# Nanobody side chains at the surface of an AraC/XylS-type domain

The target is an HTH araC/xylS-type domain-containing protein from Oxalobacteraceae.

Target sequence: MYHQRQGGQRQFSSQLLAVSGEGDLVARLVQWLRPRVHEVIDVDRMADAVAVSSRSLDRRLRLDVGLSLAQLLVRLRMETACSLLETGSHSIKQVACNAGFGTKYNLRRSFAKHMGVLPTEYRERFD

Starting nanobody, numbered sequentially like the target: EVQLVESGGGLVQAGGSLRLSCVASGITSGLNTMAWYRQPPGNERDWVATIIGPFTKYADSVKGRFTVSRDNAKNTLYLQMNSLEPEDTATYYCWDLFRGIWGQGTLVTVSS

Predicted complex (target, then binder):
């Protein structure tokens, strides 16, 4: 995609208006993480993926979106779990595995802590 | 193509409230990884709040006064701003963290 577009189309504007002047570091990290949330991921893998040090990445993430690297990963895993629950095609155990929680116990604990509902209750809202 | 449009800005007295909206067009999957930023006049952008899936996080300067919410049926992100202070004067932007796109901004002016 090589188009330069004017007006209303913020994809082009984001590239020209990068908040830090370092490009979309956070967007690159999120784009790399989203398809990989089911994997074992440590901070070194994240830093390597976007070609910065782990310390620099954590500092930029805290400044730009207010989250640690661990917080970002858990939240993206929760987002993936919600998406899978909304489709209705996966068991709770499969959702937990595919979203990177490992077990349905860990998934339930995260939902209870942060949403106050069980994954099954969440899914029922989309039947 | 995905576009974000903010609205709801305006002039308000200190202590007042406003609700900003960010409407997305060109998407079908909702606004799951979003943030609010603001740019005070003559200053750099400041992070305000982040929402990823069910989770929210707020800058210390707005914690307890601002609330982010989302209505995926309307593809709309909200920022409820209460107890506004002159230091909250800024252009407010929504940002799609995954797609790397920003809205055009909406100006909020808080008079003392």
């Amino acid at each position: 995609m090589y188009h330069q577009r004017q007006g209303g189309q913020r994809q082009f504007s984001s590239q020209l208006l990068a908040v830090s002047g370092e490009g979309d570091l956070v967007a690159r990290l999120v784009q790399w993480l989203r398809p990989r949330v089911h994997e074992v991921i440590d901070v070194d893998r994240m830093a390597d993926a976007v070609a910065v040090s782990s310390r620099s990445l954590d500092r930029r993430l805290r400044l730009d979106v207010g989250l640690s690297l661990a917080q970002l990963l858990v939240r993206l895993r929760m987002e993936t779990a919600c998406s899978l629950l909304e489709t209705g095609s996966h068991s709770i155990k499969q959702v937990a595995c595919n979203a990177g929680f490992g077990t349905k116990y860990n998934l339930r604990r995260s939902f209870a802590k942060h949403m106050g509902v069980l994954p099954t209750e969440y899914r029922e809202r989309f039947d | 193509e995905v576009q974000l449009v903010e609205s709801g800005g305006g002039l308000v007295q200190a202590g007042g409230s406003l609700r900003l909206s960010c409407v997305a067009s060109g998407i079908t999957s909702g606004l799951n990884t979003m943030a609010w930023y603001r740019q005070p006049p003559g200053n750099e952008r400041d992070w305000v709040a982040t929402i990823i899936g069910p989770f929210t996080k707020y800058a210390d300067s707005v914690k307890g006064r601002f609330t982010v919410s989302r209505d995926n049926a309307k593809n709309t992100l909200y920022l409820q701003m209460n107890s506004l202070e002159p230091e909250d004067t800024a252009t407010y932007y929504c940002w799609d963290l995954f797609r790397g796109i920003w809205g055009q901004g909406t100006l909020v002016t808080v008079s003392s």

Every structure and outcome here comes from computational prediction, and none has been measured in a laboratory.

## The CDR loops and the target's helices

The first mutant is T33->Y/G53->N. In the starting design, T33 of CDR1 grazes the target's R34, L76 and E79, while G53 of CDR2 grazes E79. The mutant is predicted to bind much more weakly, and it has no reliable placement on the target. Both swaps add bulk near target E79, so crowding is plausible, though neither can be blamed individually.

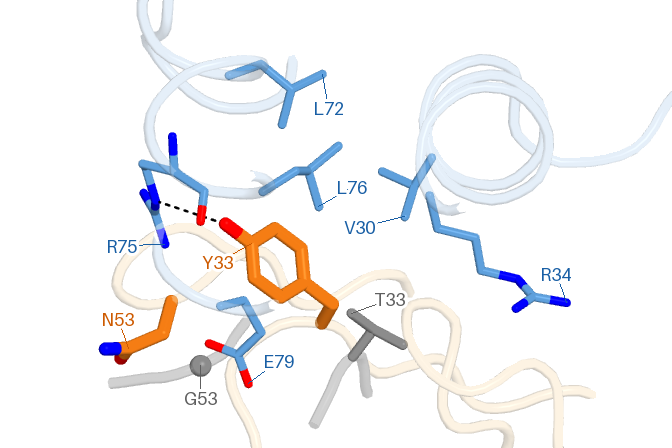
T33->Y/G53->N near target R34, L76 and E79, with old side chains in gray, new ones in orange and target residues in blue. Each close-up shows one of several predicted models, with close polar atoms joined by dashes; some don't hold up in repeat predictions, and the text doesn't count them.

F55->V/I101->R alters a CDR2 ring that rests against target R75, M78 and H114, along with a CDR3 residue that makes no lasting contact. Predicted binding is far weaker, and no convincing complex emerges. Valine may be too short to reach this patch, but the new charge at 101 could also be responsible.

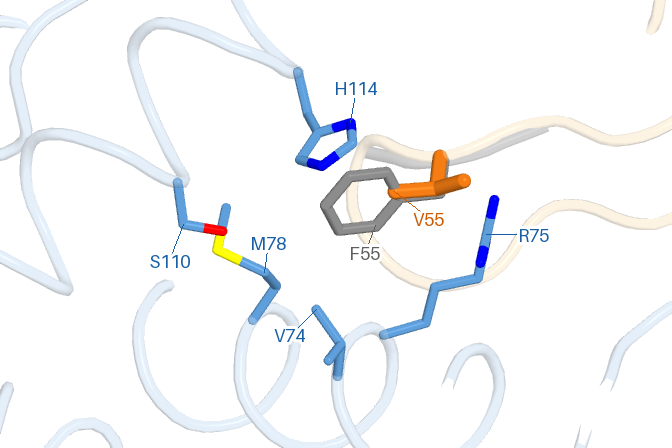
F55->V superimposed on the earlier pose, near target R75, M78 and H114.

In P54->I, the CDR2 proline lying against target C82 and M115 becomes isoleucine. This mutant is predicted to bind much more weakly. The nanobody shifts, I54 keeps only M115, and framework W102 leaves target V19. Proline restricts the backbone, so it probably shapes the loop as well as fitting the sulfur-containing pair.

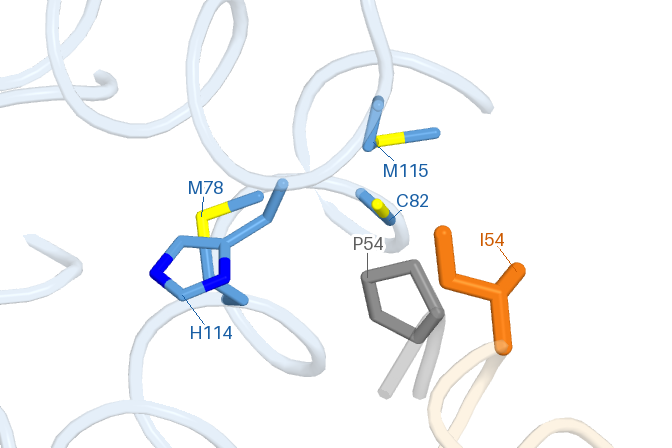
P54->I beside target C82 and M115.

I52->V removes one carbon from a CDR2 side chain nestled against target R75 and L76. Binding is predicted to be far weaker, with no dependable pose. The sensitivity to so small a change suggests that isoleucine's full length is needed to fill the space between the leucine and the arginine's nonpolar stem.

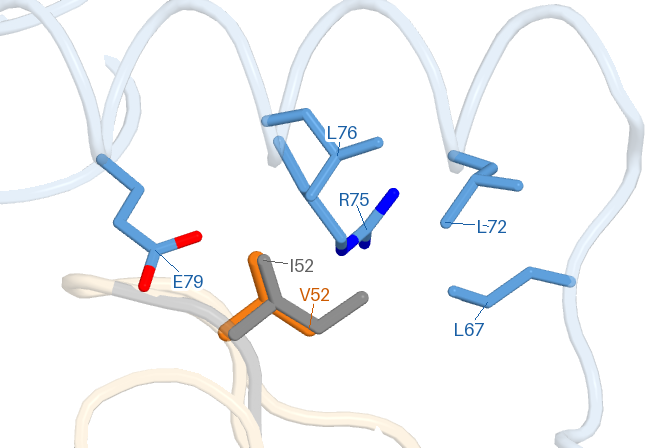
I52->V overlaid on the earlier pose, near target R75 and L76.

G53->S/G100->K replaces two glycines, one brushing target E79 and the other, in CDR3, brushing target A27. The pair is predicted to bind much more weakly and cannot be placed with confidence. Such light contacts explain little, although either site may need glycine's small size or backbone freedom.

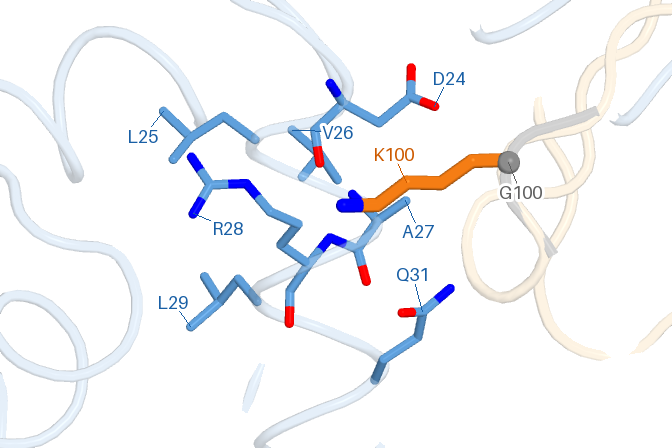
G100->K superimposed on the earlier pose, near target V26, A27 and R28.

T33->F/I52->V puts a ring on the residue skirting target R34, L76 and E79, and again shortens the one against R75 and L76. Far weaker binding is predicted, and the pose is unresolved. I52->V is already damaging alone, so this shows only that the phenylalanine does not compensate.

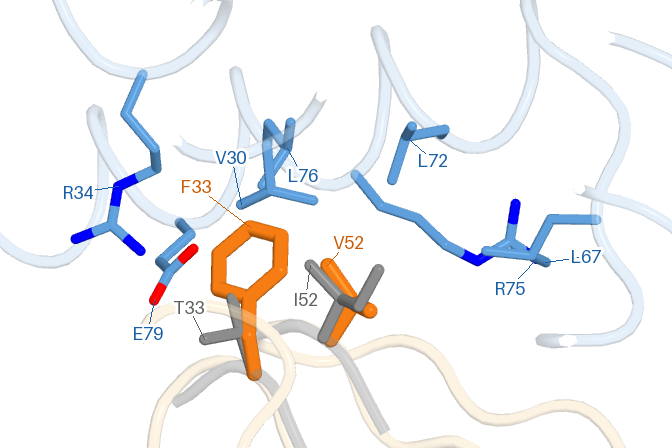
T33->F/I52->V overlaid on the earlier pose, near target R34, R75, L76 and E79.

T50->S/F98->Y involves two further contacts. T50 of CDR2 lies against target V65 and hydrogen-bonds to its backbone, while F98 of CDR3 covers target V30, Q31 and R34 and bonds to Q31 through its own backbone. The mutant is predicted to bind much more weakly. Y98 retains all of these contacts, but S50 keeps only its hydrogen bond, the pose moves, and binder W102 loses target V19. The missing threonine methyl is the likelier cause, although this pair alone cannot establish that.

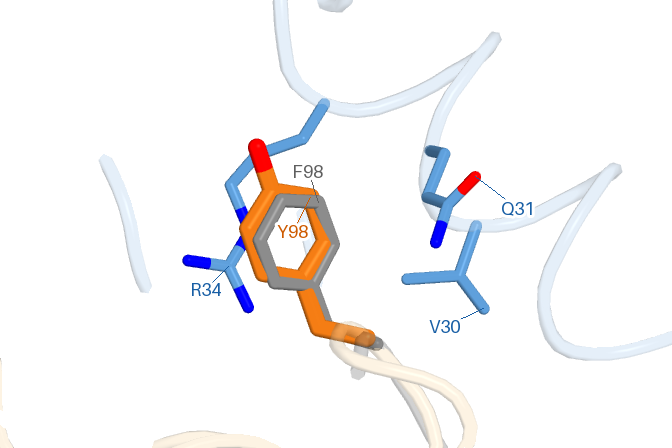
F98->Y beside target V30, Q31 and R34.

T33->F now appears alone, replacing the threonine at the edge of target R34, L76 and E79. It too is predicted to bind far more weakly. The ring presses on all three residues, but the nanobody moves, separating its N32, I52 and W102 from target E79, L76 and V19, respectively. The large side chain seems to act as a wedge, gaining local contact at its neighbours' expense.

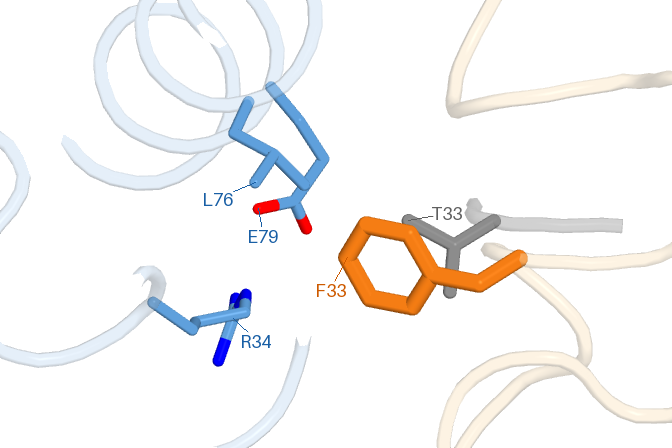
T33->F beside target R34, L76 and E79.

F55->L/I101->L places leucine both at the site against target R75, M78 and H114 and at a CDR3 site with no steady partner. Predicted binding falls sharply, leaving no trustworthy pose. The two effects cannot be separated, and I101 might matter to the shape of its loop without touching the target.

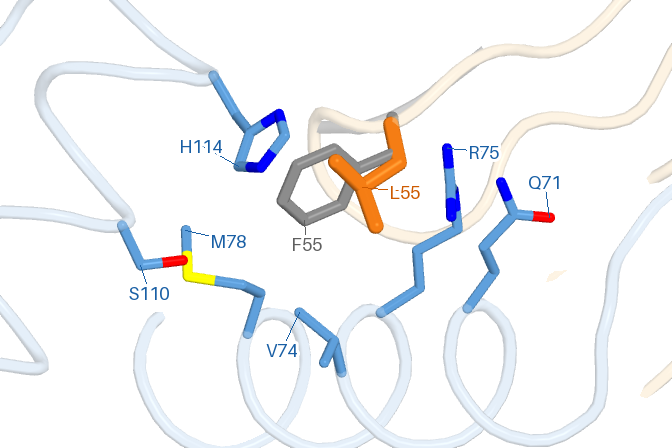
F55->L superimposed on the earlier pose, near target R75, M78 and H114.

## CDR3 and the surfaces around target V30 and V65

L97->Y enlarges a CDR3 residue that leans on target V65. The mutant is predicted to bind much more weakly, and its position on the target is uncertain. A rigid ring with a polar tip may be hard to accommodate on this nonpolar patch.

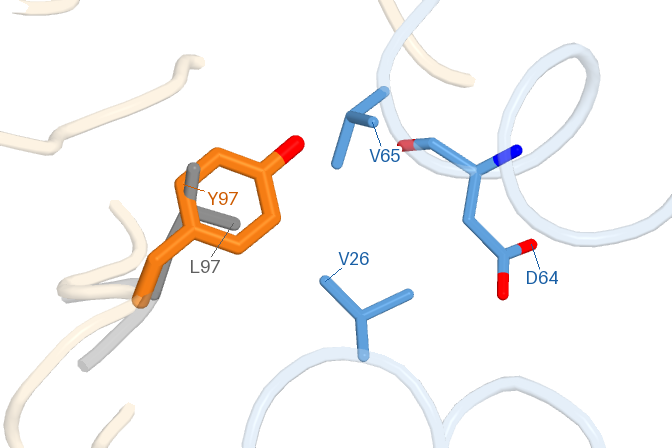
L97->Y overlaid on the earlier pose, near target V26, D64 and V65.

F98->Y, on its own, adds a hydroxyl to the ring covering target V30, Q31 and R34. It is predicted to bind more tightly and becomes the current lead. Y98 keeps the same contacts, including the backbone bond to Q31, while binder R45 gains a salt bridge to target D64. The hydroxyl has no identified partner, so the local contacts do not explain the gain, though it may suit the polar surroundings. The result also points to T50->S as the harmful swap in the earlier pair.

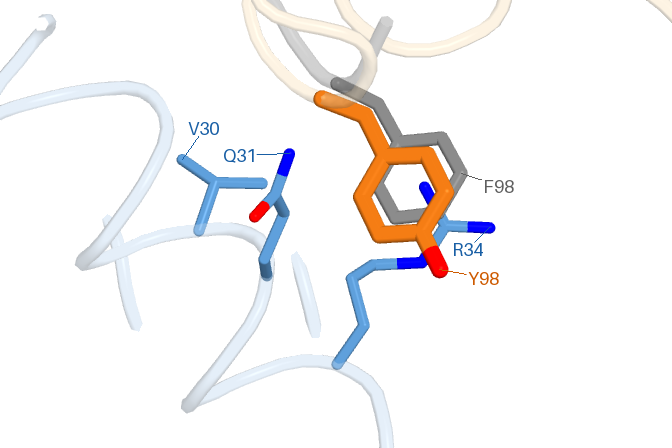
F98->Y against target V30, Q31 and R34.

## The surroundings of target E79 and the loop at G66

With Y98 carried forward, T33->D/F55->Y changes a threonine that now skims target R34 and L76, and a ring that meets target R75, M78, H114 and M115. Against the current lead, predicted binding is far weaker, and no settled pose is found. Aspartate could be repelled by nearby target E79, or the hydroxyl could fit poorly among the methionines.

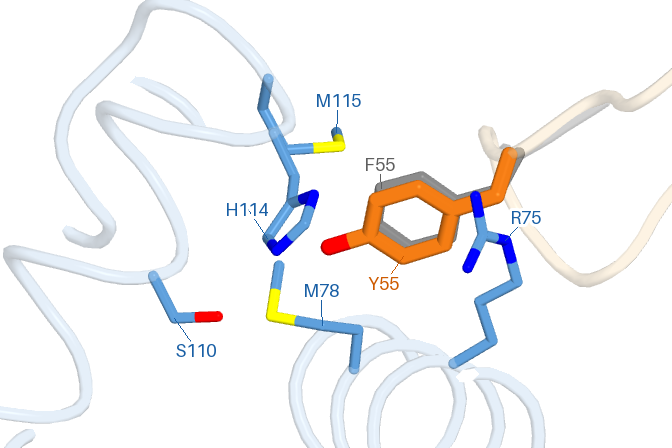
F55->Y superimposed on the earlier pose, near target R75, M78, H114 and M115.

N32->D alters a CDR1 asparagine that touches target E79 and hydrogen-bonds to it in the current lead. The swap is predicted to bind more weakly, though the loss is less severe than the preceding ones. D32 still touches E79, but the hydrogen bond disappears, the pose shifts and binder W102 picks up target L16. Replacing a neutral donor with a negative charge beside glutamate probably accounts for the decline.

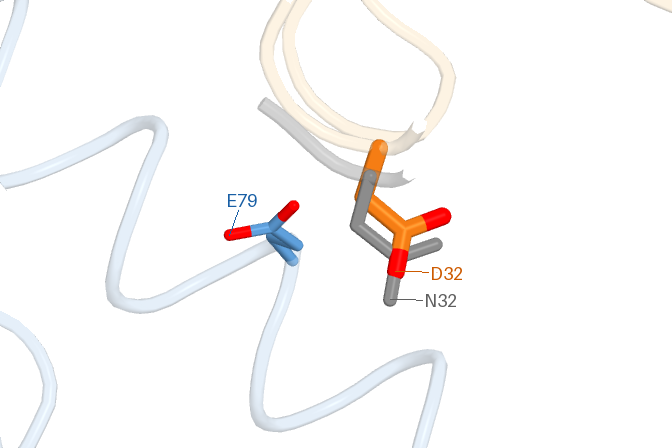
N32->D beside target E79.

G53->P stiffens CDR2 at the glycine that lightly touches target E79. Much weaker binding is predicted. P53 makes the same faint contact, but the nanobody sits differently. Since every mutant replacing G53 fares badly, the loop may need a backbone conformation that glycine adopts most easily.

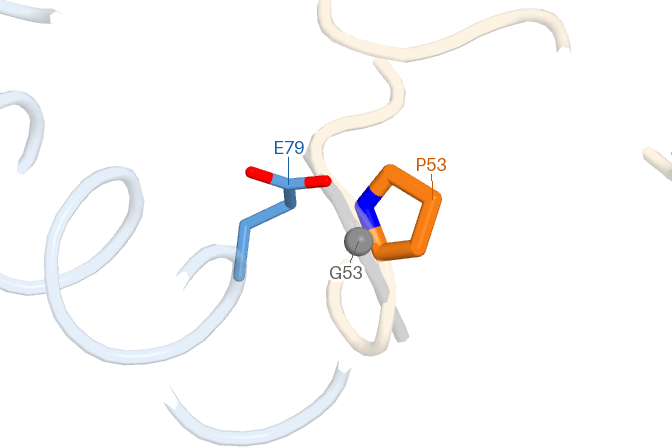
G53->P beside target E79.

T50->S/G100->E trims the threonine that rests on and bonds to target V65, and puts an acid at the glycine grazing target S20 and A27. This mutant is predicted to bind far more weakly and lacks a credible pose. T50->S is already suspect, so the glutamate's share is unknown, although it would lie in the vicinity of target D24.

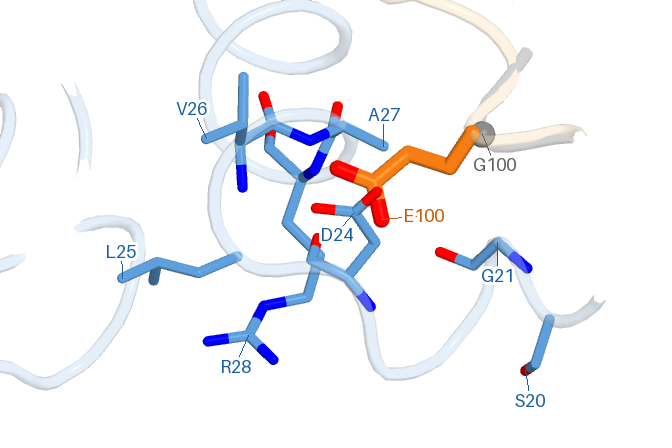
G100->E overlaid on the earlier pose, near target S20, D24 and A27.

K57->N/L97->I changes a CDR2 lysine that lies on target L67 and bonds to the backbone of G66, together with the leucine on target V65. The pair is predicted to bind more tightly and takes over as the current lead. In a shifted pose, N57 keeps L67 and hydrogen-bonds to the backbones of both V65 and G66, while I97 meets target V30 instead of V65. The salt bridge from binder R45 to target D64 is lost, so it appears dispensable. A short amide suits exposed backbone and isoleucine suits a valine patch, but the credit cannot be divided.

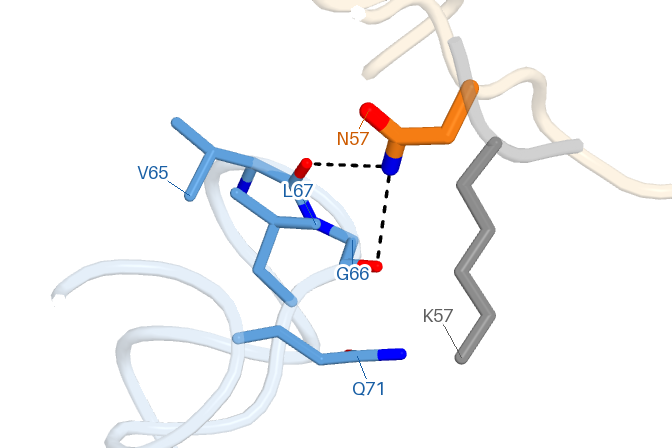
K57->N beside target V65, G66 and L67.

## The tip of CDR2 and the target's methionines

On this background of N57, I97 and Y98, P54->I/F55->Y replaces the proline against target C82 and M115 and the ring against target R75, M78 and H114. Predicted binding drops steeply. Y55 keeps its three partners, but I54 again loses C82 and the nanobody moves. This resembles P54->I alone, so losing proline may be explanation enough.

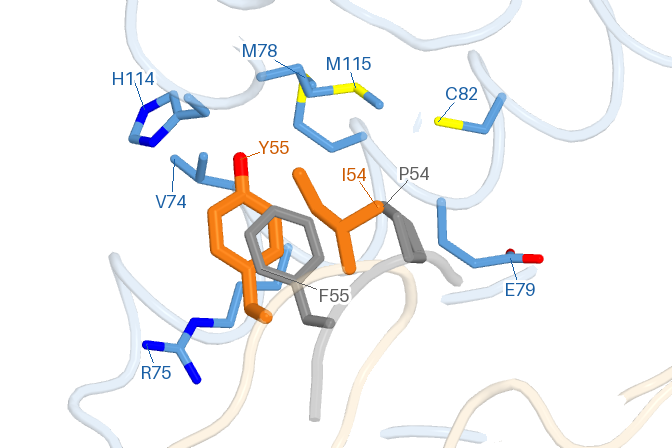
P54->I/F55->Y near target R75, M78, C82, H114 and M115.

S29->G/F55->L combines a CDR1 site that has no regular target contact with the same ring against R75, M78 and H114. The mutant is predicted to bind more tightly, making it the current lead. G29 stays clear of the target, L55 retains all three partners, and the backbone of binder T56 gains a hydrogen bond to target R75. Leucine may let CDR2 settle closer, or glycine may relax CDR1. The earlier loss with F55->L therefore probably reflects I101->L or the different background.

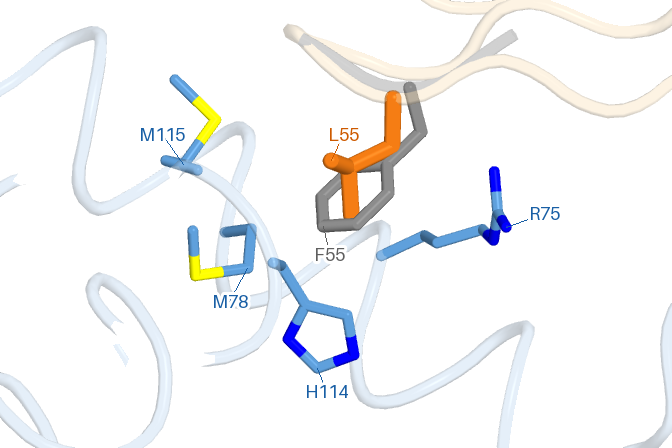
F55->L beside target R75, M78, H114 and M115.

P54->H/I97->F introduces aromatic rings at the proline on target C82 and M115 and at the isoleucine, which now touches both target V30 and V65. The mutant is predicted to bind much more weakly. Both residues keep their partners, with H54 also touching and hydrogen-bonding to target Y122 and F97 reaching target V26, but the pose shifts. As with the other replacements of P54 and the tyrosine at 97, altered loop shape or excess bulk may be at fault, here outweighing the added contacts.

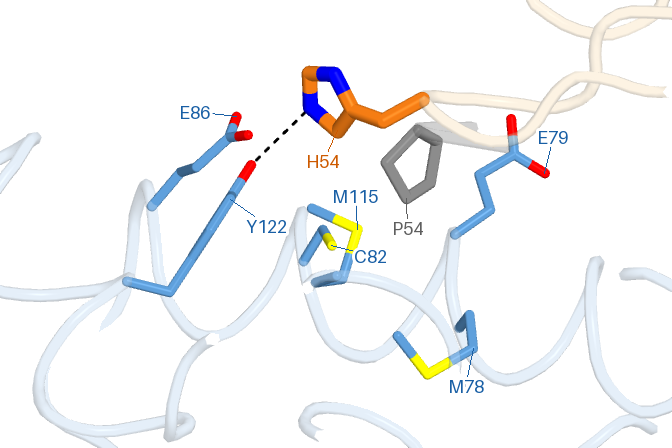
P54->H near target C82, M115 and Y122.

## The interface as a whole

The best design carries S29->G/F55->L/K57->N/L97->I/F98->Y. It is predicted to bind far more tightly than the starting nanobody, and its interface is modelled with confidence.

Final sequence: EVQLVESGGGLVQAGGSLRLSCVASGITGGLNTMAWYRQPPGNERDWVATIIGPLTNYADSVKGRFTVSRDNAKNTLYLQMNSLEPEDTATYYCWDIYRGIWGQGTLVTVSS

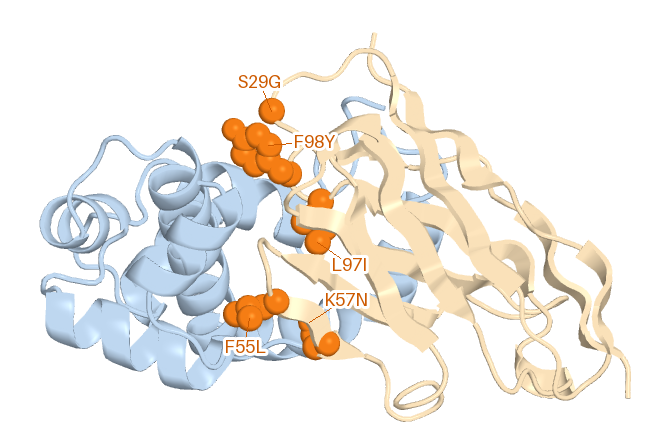
The final complex, with the target in pale blue, the nanobody in pale orange and side chains that differ from the start as orange spheres.

The predictions favor a compact, largely nonpolar CDR2 against the target's helices. Binder I52 fills the space at target R75 and L76, G53 and P54 appear to shape the loop beside C82 and M115, and leucine serves at 55 against M78 and H114. Target R75 also hydrogen-bonds to binder N57 and the backbone of T56.

Along the target stretch from D64 to L67, they favor side chains that combine close packing with hydrogen bonds to the backbone, namely T50, with its methyl group, and N57. Framework Y37 and W47 also lie here, although neither is varied. In CDR3, the preference is for an aliphatic residue at 97 between target V30 and V65, and tyrosine at 98 over V30, Q31 and R34, with binder W95 resting on target V26. Beside target E79, a neutral amide at 32 and the small threonine at 33 do best.

The predictions disfavor an acid at 32, rings at 33 or 97, shorter side chains at 50 or 52, and replacement of G53 or P54. G100 and I101 are also best retained, although they change only alongside other swaps. Extra contacts at one residue are a poor guide on this target, since bulky side chains can gain them while predicted binding weakens.